Interviewer: The target is 5-formyltetrahydrofolate cyclo-ligase from Pectinatus: MQNKKELRRMMLSSRRSLSSNERNIYSQSITANLINSNIYKEAAHIMAYAAMPDEVQTNMLLEKILADGKTLCIPYITDLKQGLMQAAIIKNINDLVIGTSNILTVSDNNKHYLAPEKLDLIIVPGVAFTPDKYRLGMGGGFYDRFLPQAFNAVYAGIFFSLQQVKTLPLDATDVPLDIIFTENHIWE

The starting nanobody, numbered sequentially along its chain, is: QVQLQESGGGLVQAGGSLRLSCAASGTDISRQTMGWYRQAPGKEREFVAAINRREFTYYADSVKGRFTISRDNAKNTVYLQMNSLKPEDTAVYYCAVRRPRRRNRGARRYWGQGTQVTVSS

Predicted structure:
């Protein structure tokens, strides 16, 4: 089994091989699978990330959450070295700014946090996943530290199907997901 | 029916120690994520510690290095060893279980009734 650093490198290369058009089409399919699910329909308070260019794209999802009258939270990094973040409420997509680690998030002056136990659904990114719903992240441990705080939420991963692997080298820190959406399958 | 019963709370001086226990029935804790949460009066319930089915442990930053979560699968019991207690640790402490999602419906989260911990200065 490869170590996590080597696997990240390989899987990031694989993910980057998608054309922009393929990425958009697959991201639309993933979004459709998610928004048509009962876990989405029943959720009132949703945390979802603003995608980097090579990730599953979330702009349609973020807009849909707000259009449905749900509370949208964006990850806000509070301590980069310790891998800590909070769920920051955002009411308008146009209020996103570039923050820590070049991710889109809320401005430092305008942040309002939602307590993690109030979240109903958390959309989790990653570089690889297994059918038993473990993921490989970027190595900062942000979601692995955040997810246990959000006891009531459904932990939903969104991945391109090519990000599937048979096994992952699991650290003691790894938190499993509840469900994974890809463009062609839902892992429950 | 899943039931969680916390014990071991009480009054303790700052700098002291307590060990909380959570006896579970109706579920096999060796297959679950188990956690401890706490709620001070007038505050939101907050995460303290968790242990997954592979024995990995997670801690809130405020308790890291002072608290240790562990479990005894034979006794179906989860523990929270709390050392170097501070007045800020005063809260009702709740045990919780988070069961894995299955294809079919079913309750996936359960809470205990809580045990009071009071740390005096």
């Amino acid at each position: 089994m490869q170590n996590k650093k080597e696997l990240r490198r390989m899987m990031l290369s694989s993910r980057r091989s998608l054309s922009s058009n393929e990425r958009n089409i697959y991201s639309q399919s993933i979004t459709a699978n998610l928004i048509n699910s009962n876990i989405y329909k029943e959720a009132a308070h949703i945390m979802a990330y603003a995608a980097m260019p090579d990730e599953v794209q979330t702009n349609m999802l973020l807009e849909k959450i707000l259009a449905d009258g749900k509370t949208l939270c964006i990850p806000y990094i509070t301590d980069l070295k310790q891998g800590l973040m909070q769920a920051a409420i955002i009411k308008n997509i146009n209020d996103l700014v570039i923050g820590t680690s070049n991710i889109l998030t809320v401005s430092d002056n305008n942040k309002h946090y939602l307590a993690p136990e109030k979240l109903d659904l958390i959309i989790v990114p990653g570089v690889a996943f297994t059918p038993d719903k473990y993921r490989l992240g970027m190595g900062g441990g942000f979601y692995d530290r955040f997810l246990p705080q959000a006891f009531n939420a459904v932990y939903a991963g969104i991945f391109f199907s090519l990000q599937q692997v048979k096994t992952l080298p699991l650290d003691a820190t790894d938190v499993p997901l509840d469900i994974i959406f890809t463009e062609n399958h839902i892992w429950e | 029916q899943v039931q969680l019963q916390e014990s071991g709370g009480g009054l303790v001086q700052a700098g002291g120690s307590l060990r909380l226990s959570c006896a579970a029935s109706g579920t096999d804790i060796s297959r679950q994520t188990m956690g401890w949460y706490r709620q001070a009066p007038g505050k939101e319930r907050e995460f303290v510690a968790a242990i997954n089915r592979r024995e990995f442990t997670y801690y809130a930053d405020s308790v890291k290095g002072r608290f240790t979560i562990s479990r005894d699968n034979a006794k179906n019991t989860v523990y929270l060893q709390m050392n170097s207690l501070k007045p800020e640790d005063t809260a009702v402490y709740y045990c919780a279980v988070r069961r894995p999602r299955r294809r079919n419906r079913g309750a996936r989260r359960y809470w205990g009734q809580g045990t009071q911990v009071t740390v005096s200065s």

Designer: All structures and binding effects here are computed, not measured.

Interviewer: What does Ala107Arg/Arg108Leu/Arg109Gly do in the binder's CDR3?

Designer: Ala107 and Arg108 have no steady contacts, while Arg109 hydrogen-bonds to the target's Phe151 and Ala153 backbone, lies against Phe151 and Asn152, and pairs with Asp178. Predicted affinity increases greatly, making this variant the reference. Gly109 bonds backbone to backbone with Phe151, Arg107 and Leu108 brush the target, and framework Arg45 reaches the target's Glu117. Glycine may let the loop settle closer, but no mutation can be credited alone.

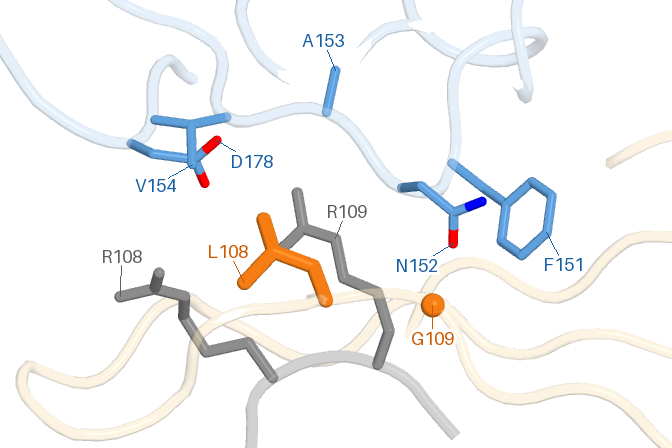
Arg109Gly and Arg108Leu near the target's Phe151, Asn152 and Asp178, with old side chains gray, new ones orange and target residues blue. Dashes in these pictures mark polar contacts in a single prediction; only those that persist from model to model count as bonds in the text.

Interviewer: And Arg98Lys, also in CDR3?

Designer: Arg98 rests on the target's Phe151 and Tyr155, hydrogen-bonds to Tyr155 and the backbone of Phe151 and Ala153, and forms a salt bridge with Asp178. Computed binding goes down sharply, and no reliable pose emerges. Lysine keeps the charge but probably cannot serve as many partners as arginine's flat guanidinium group.

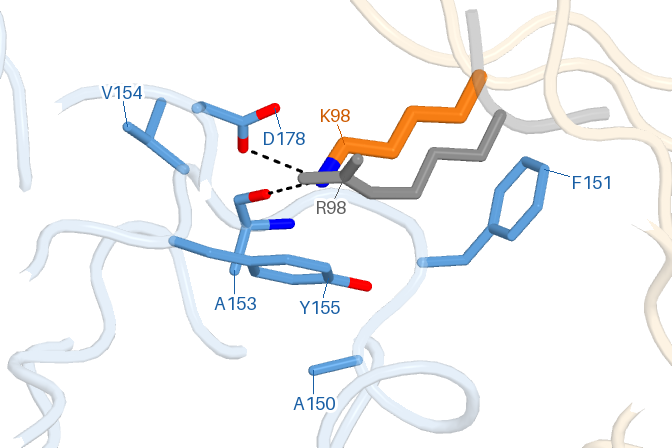
Arg98Lys beside the target's Phe151, Ala153, Tyr155 and Asp178.

Interviewer: What about Gly106Ile in that loop?

Designer: Gly106 has no stable partner. The variant scores above the reference and replaces it. Ile106 settles against the target's helical Ile39 and Glu42, probably burying nonpolar surface that glycine leaves uncovered.

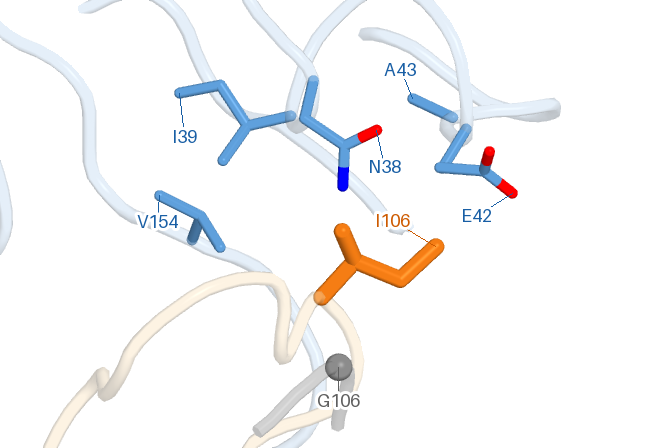
Gly106Ile near the target's Ile39 and Glu42.

Interviewer: How does Ala96Pro/Arg98Leu/Leu108Lys fare?

Designer: Ala96 touches the target's Phe151, Arg98 holds its network around Asp178, and Leu108 contacts Val154 and the Asn152 backbone. Predicted affinity decreases steeply, leaving the pose uncertain. Losing Arg98's polar bonds could suffice, though the other mutations may contribute.

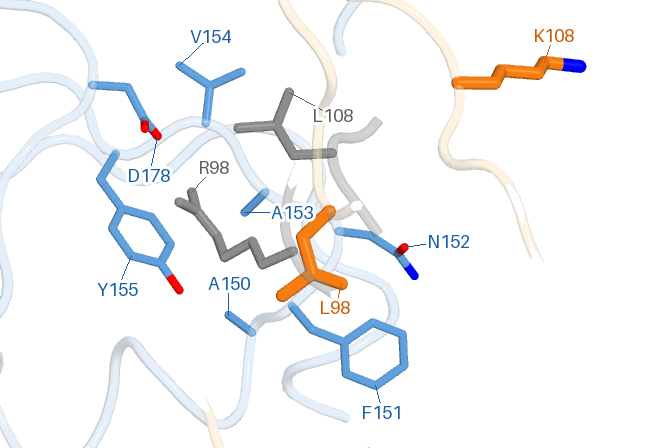
Arg98Leu and Leu108Lys near the target's Asn152, Val154, Tyr155 and Asp178.

Interviewer: And Gly35Arg/Val97Ile/Ile106Ala?

Designer: Gly35 in CDR1 and Val97 in CDR3 graze the target's Phe151, while Ile106 covers Ile39 and Glu42. This scores far below the reference, without a dependable pose. Arginine may crowd Phe151 and alanine offers less packing, but their effects cannot be separated.

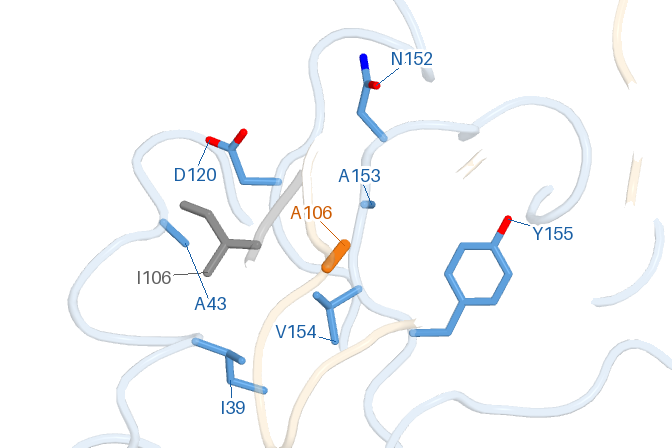
Ile106Ala, laid onto the reference's pose, near the target's Ile39 and Val154.

Interviewer: What happens with Ala96Gly/Arg101Lys/Gly109Val?

Designer: In CDR3, Ala96 meets the target's Phe151, Arg101 contacts Asp178 and pairs with Glu188, and Gly109's backbone bonds to Phe151 and Asn152. Computed binding goes down a long way. Gly96 hardly reaches Phe151, Lys101 loses the salt bridge, and Val109 trades hydrogen bonds for packing. The binder's Thr33 and Ala50 also leave Phe151, suggesting a disturbed fit around that ring.

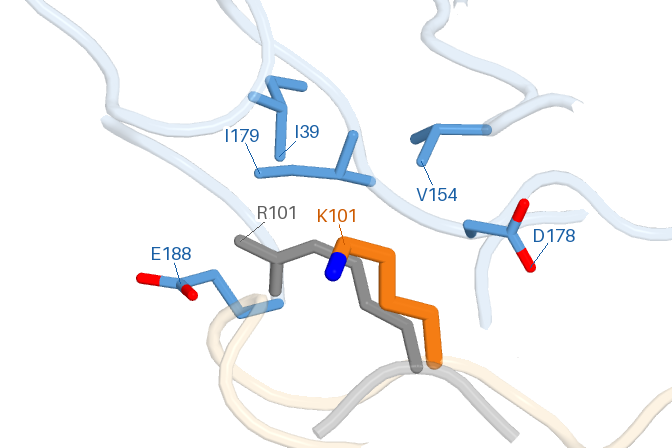
Arg101Lys near the target's Asp178 and Glu188.

Interviewer: What of Arg101Phe?

Designer: Arg101, again, touches the target's Asp178 and pairs with Glu188. Predicted affinity increases, and this becomes the reference. Phe101 lies against Ile39, Val154, Asp178 and Ile179, a largely hydrophobic patch that seems to reward a ring more than a charge. The binder's Asn104, Ile106 and Arg107 also gain contacts, with Asn38, Val154 and Glu42 respectively.

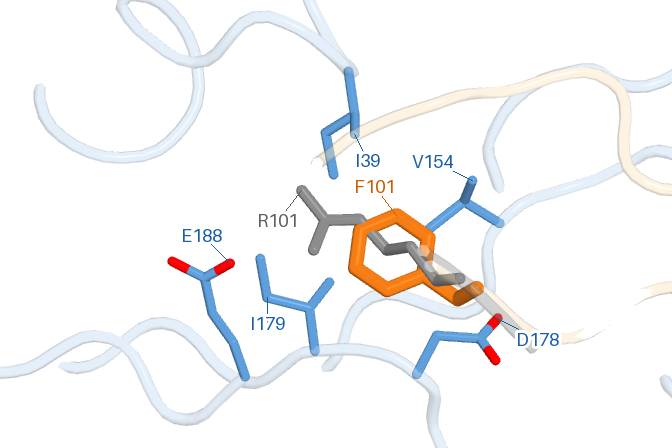
Arg101Phe among the target's Ile39, Val154, Asp178, Ile179 and Glu188.

Interviewer: How about Gly35Ile/Tyr58Ser/Phe101Pro?

Designer: Gly35 skims the target's Phe151, and Phe101 covers the hydrophobic patch. Tyr58, in CDR2, rests on Pro148 and Val175 and hydrogen-bonds to the Thr173 backbone. The variant scores far below the reference and has no convincing pose. Removing both aromatic rings is a plausible cause, though bulk at 35 may matter too.

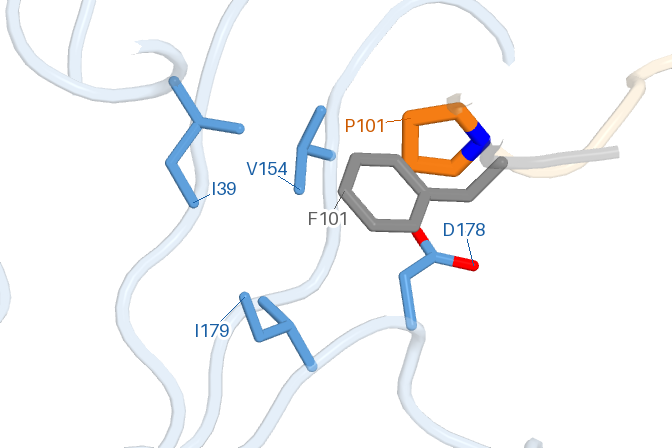
Phe101Pro near the target's Ile39, Val154 and Ile179.

Interviewer: And Phe56Tyr in CDR2?

Designer: Phe56 sits on the target's Ala172 and Thr173. Computed binding is essentially unchanged, so the reference stays. Tyr56 makes the same contacts, its hydroxyl apparently adding nothing.

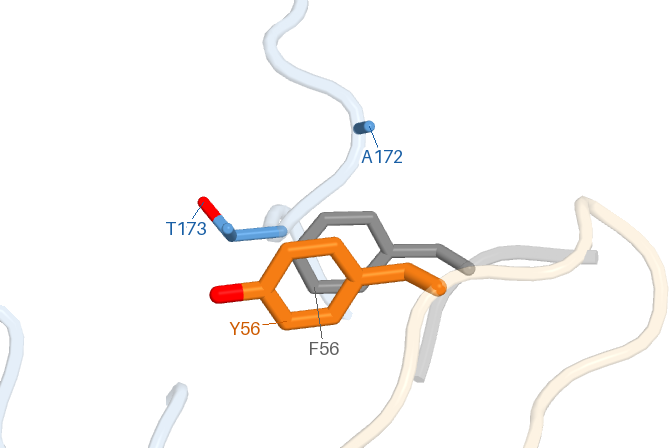
Phe56Tyr beside the target's Ala172 and Thr173.

Interviewer: What does Leu108Met do?

Designer: Leu108's only steady contact in this reference is a backbone hydrogen bond with the target's Asn152. Predicted affinity decreases. Met108 keeps the bond and adds packing with Asn152 and Val154, but the binder's Ile106 leaves Ile39 and Val154, and Asn104 releases Asn38. The longer side chain may unsettle its neighbors.

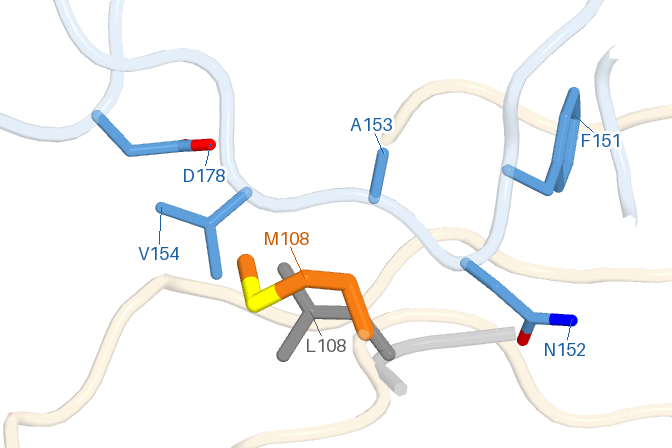
Leu108Met near the target's Asn152 and Val154.

Interviewer: And Tyr58Gly/Phe101Tyr/Arg107Ile?

Designer: Tyr58 contacts the target's Pro148, Thr173 and Val175, and Phe101 occupies the patch around Ile39. Arg107 forms a salt bridge with Asp120 and bonds to the backbone of Glu42 and Asn152. Computed binding goes down heavily, with no trustworthy pose. Losing Tyr58's ring or Arg107's charge could explain it, so Tyr101 cannot be judged separately.

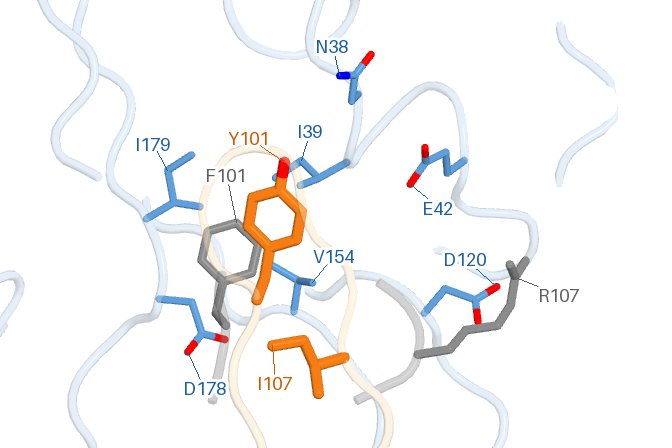
Phe101Tyr and Arg107Ile near the target's Ile39, Glu42, Asp120 and Val154.

Interviewer: What about Leu108Phe?

Designer: Leu108 bonds through its backbone to the target's Asn152. This variant scores far below the reference. Phe108 reaches Val154 but loses that bond, while the binder's Arg107 gives up its Glu42 bond and its packing against Asp120. The ring probably pushes the loop out of position.

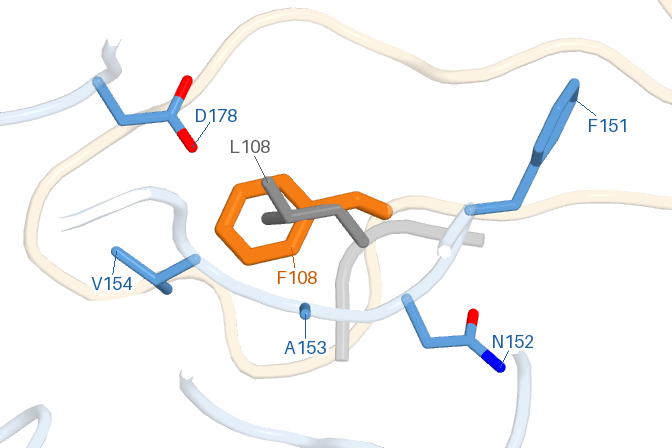
Leu108Phe beside the target's Asn152 and Val154.

Interviewer: How does Arg107Lys compare?

Designer: Arg107 engages the target's Asp120, Glu42 and Asn152. Predicted affinity holds about level, and arginine is retained. Lys107 preserves the Asp120 salt bridge and Asn152 backbone bond, suggesting that the Glu42 bond is dispensable.

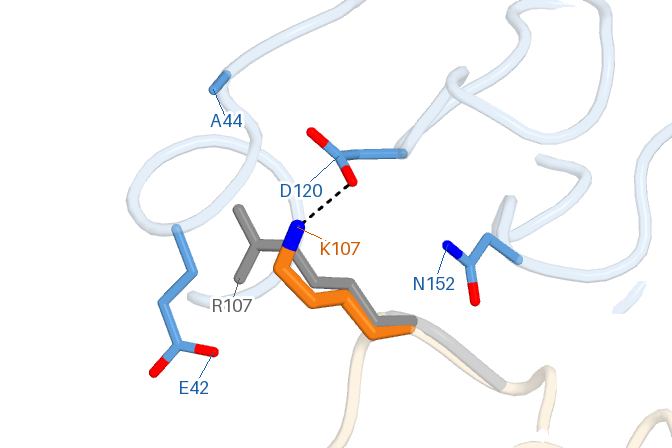
Arg107Lys near the target's Glu42, Asp120 and Asn152.

Interviewer: And Arg107Glu?

Designer: This replaces the same arginine, with its salt bridge to the target's Asp120. Computed binding goes down sharply. Glu107 only grazes Asn152 and is probably repelled by Asp120 and Glu42. Taken with lysine, this points to positive charge as the requirement.

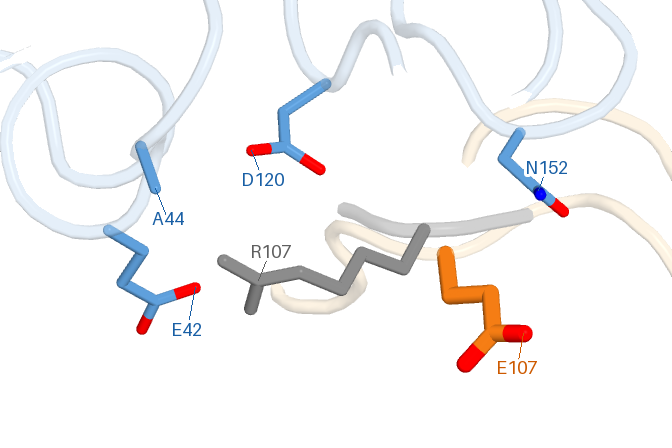
Arg107Glu near the target's Glu42, Asp120 and Asn152.

Interviewer: What happens with Leu108Asn?

Designer: Leu108 has just its backbone bond to the target's Asn152. The variant scores below the reference. Yet Asn108 keeps that bond and adds one to the Ala153 backbone, and the binder's Arg103 pairs with Glu188. The contacts do not explain the drop.

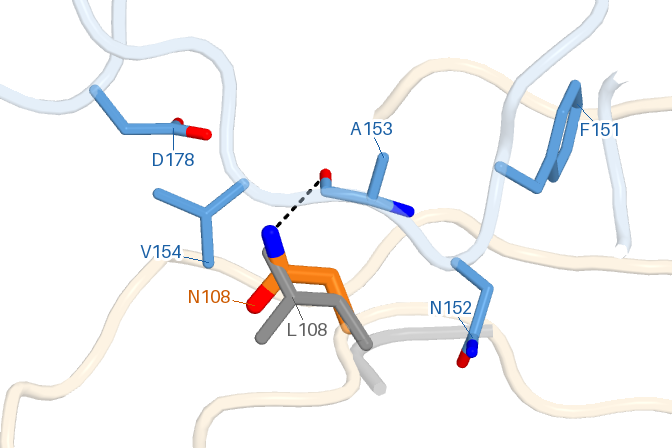
Leu108Asn beside the target's Asn152 and Ala153.

Interviewer: And Phe56Tyr/Arg98Lys/Gly109Ala?

Designer: Phe56 touches the target's Ala172 and Thr173, Arg98 links Phe151, Ala153, Tyr155 and Asp178, and Gly109 bonds to Phe151 and Asn152. Predicted affinity decreases greatly. Tyr56 keeps its contacts, Lys98 retains the salt bridge but loses the Tyr155 hydrogen bond, and Ala109 packs instead of bonding. Individually, Phe56Tyr is neutral and Arg98Lys very costly, so lysine is the leading suspect, with alanine possibly contributing.

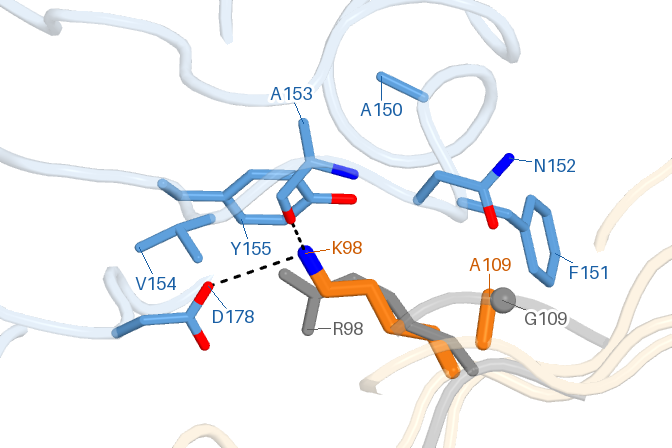
Arg98Lys and Gly109Ala near the target's Phe151, Asn152, Tyr155 and Asp178.

Interviewer: What does Phe101Asn do?

Designer: Phe101 spans the target's Ile39, Val154, Asp178 and Ile179. Computed binding goes down substantially. Asn101 makes only glancing contacts, and the binder's Arg107 loses its Glu42 bond. A small polar side chain seems unable to cover this patch.

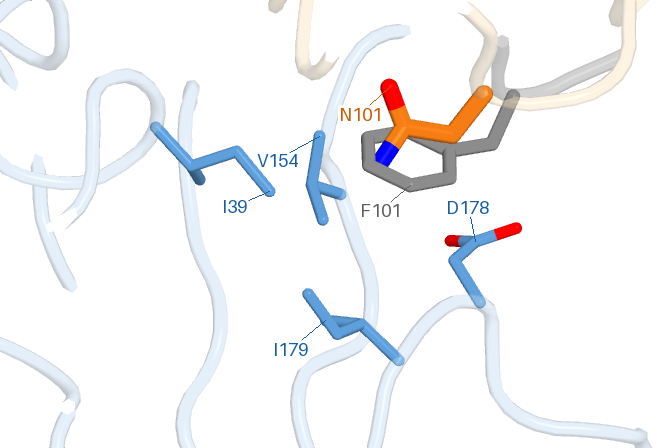
Phe101Asn near the target's Ile39, Val154, Asp178 and Ile179.

Interviewer: Which design is best overall?

Designer: The one carrying Arg101Phe/Gly106Ile/Ala107Arg/Arg108Leu/Arg109Gly. It scores far above the start, with a confidently predicted interface.

Its sequence is: QVQLQESGGGLVQAGGSLRLSCAASGTDISRQTMGWYRQAPGKEREFVAAINRREFTYYADSVKGRFTISRDNAKNTVYLQMNSLKPEDTAVYYCAVRRPFRRNRIRLGYWGQGTQVTVSS

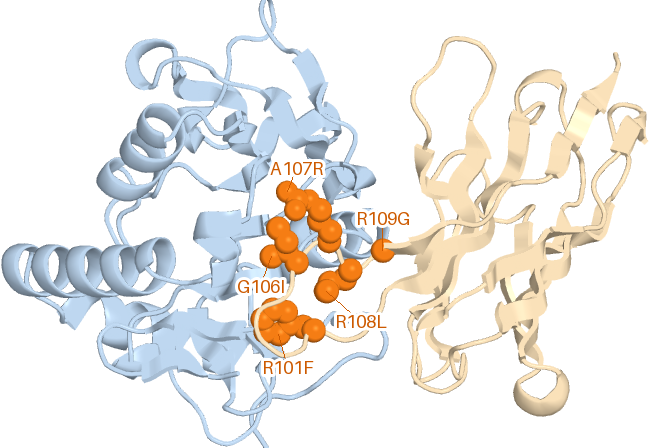
The whole final complex, with the target pale blue, the binder pale orange and side chains that differ from the start as orange spheres.

Interviewer: What does this target want from a binder?

Designer: The predictions favor enclosing the target's Phe151 with the binder's Thr33, Tyr37, Ala50, Ala96, Arg98 and Trp111. They favor arginine specifically at 98, facing Tyr155 and Asp178, and either arginine or lysine at 107, facing Asp120. Hydrophobic Phe101 and Ile106 suit the patch around the target's Ile39 and Val154. Leucine at 108 outperforms methionine, asparagine and phenylalanine, and Gly109 supplies backbone bonds to Phe151 and Asn152. In CDR2, position 56 accepts phenylalanine or tyrosine, and Tyr58 looks worth keeping, though it changes only alongside other mutations.

The predictions argue against replacing Arg98, or placing a small polar residue at 101, an acid at 107 or a ring at 108. On weaker evidence from combined mutations, they also discourage added bulk at 35 and 109.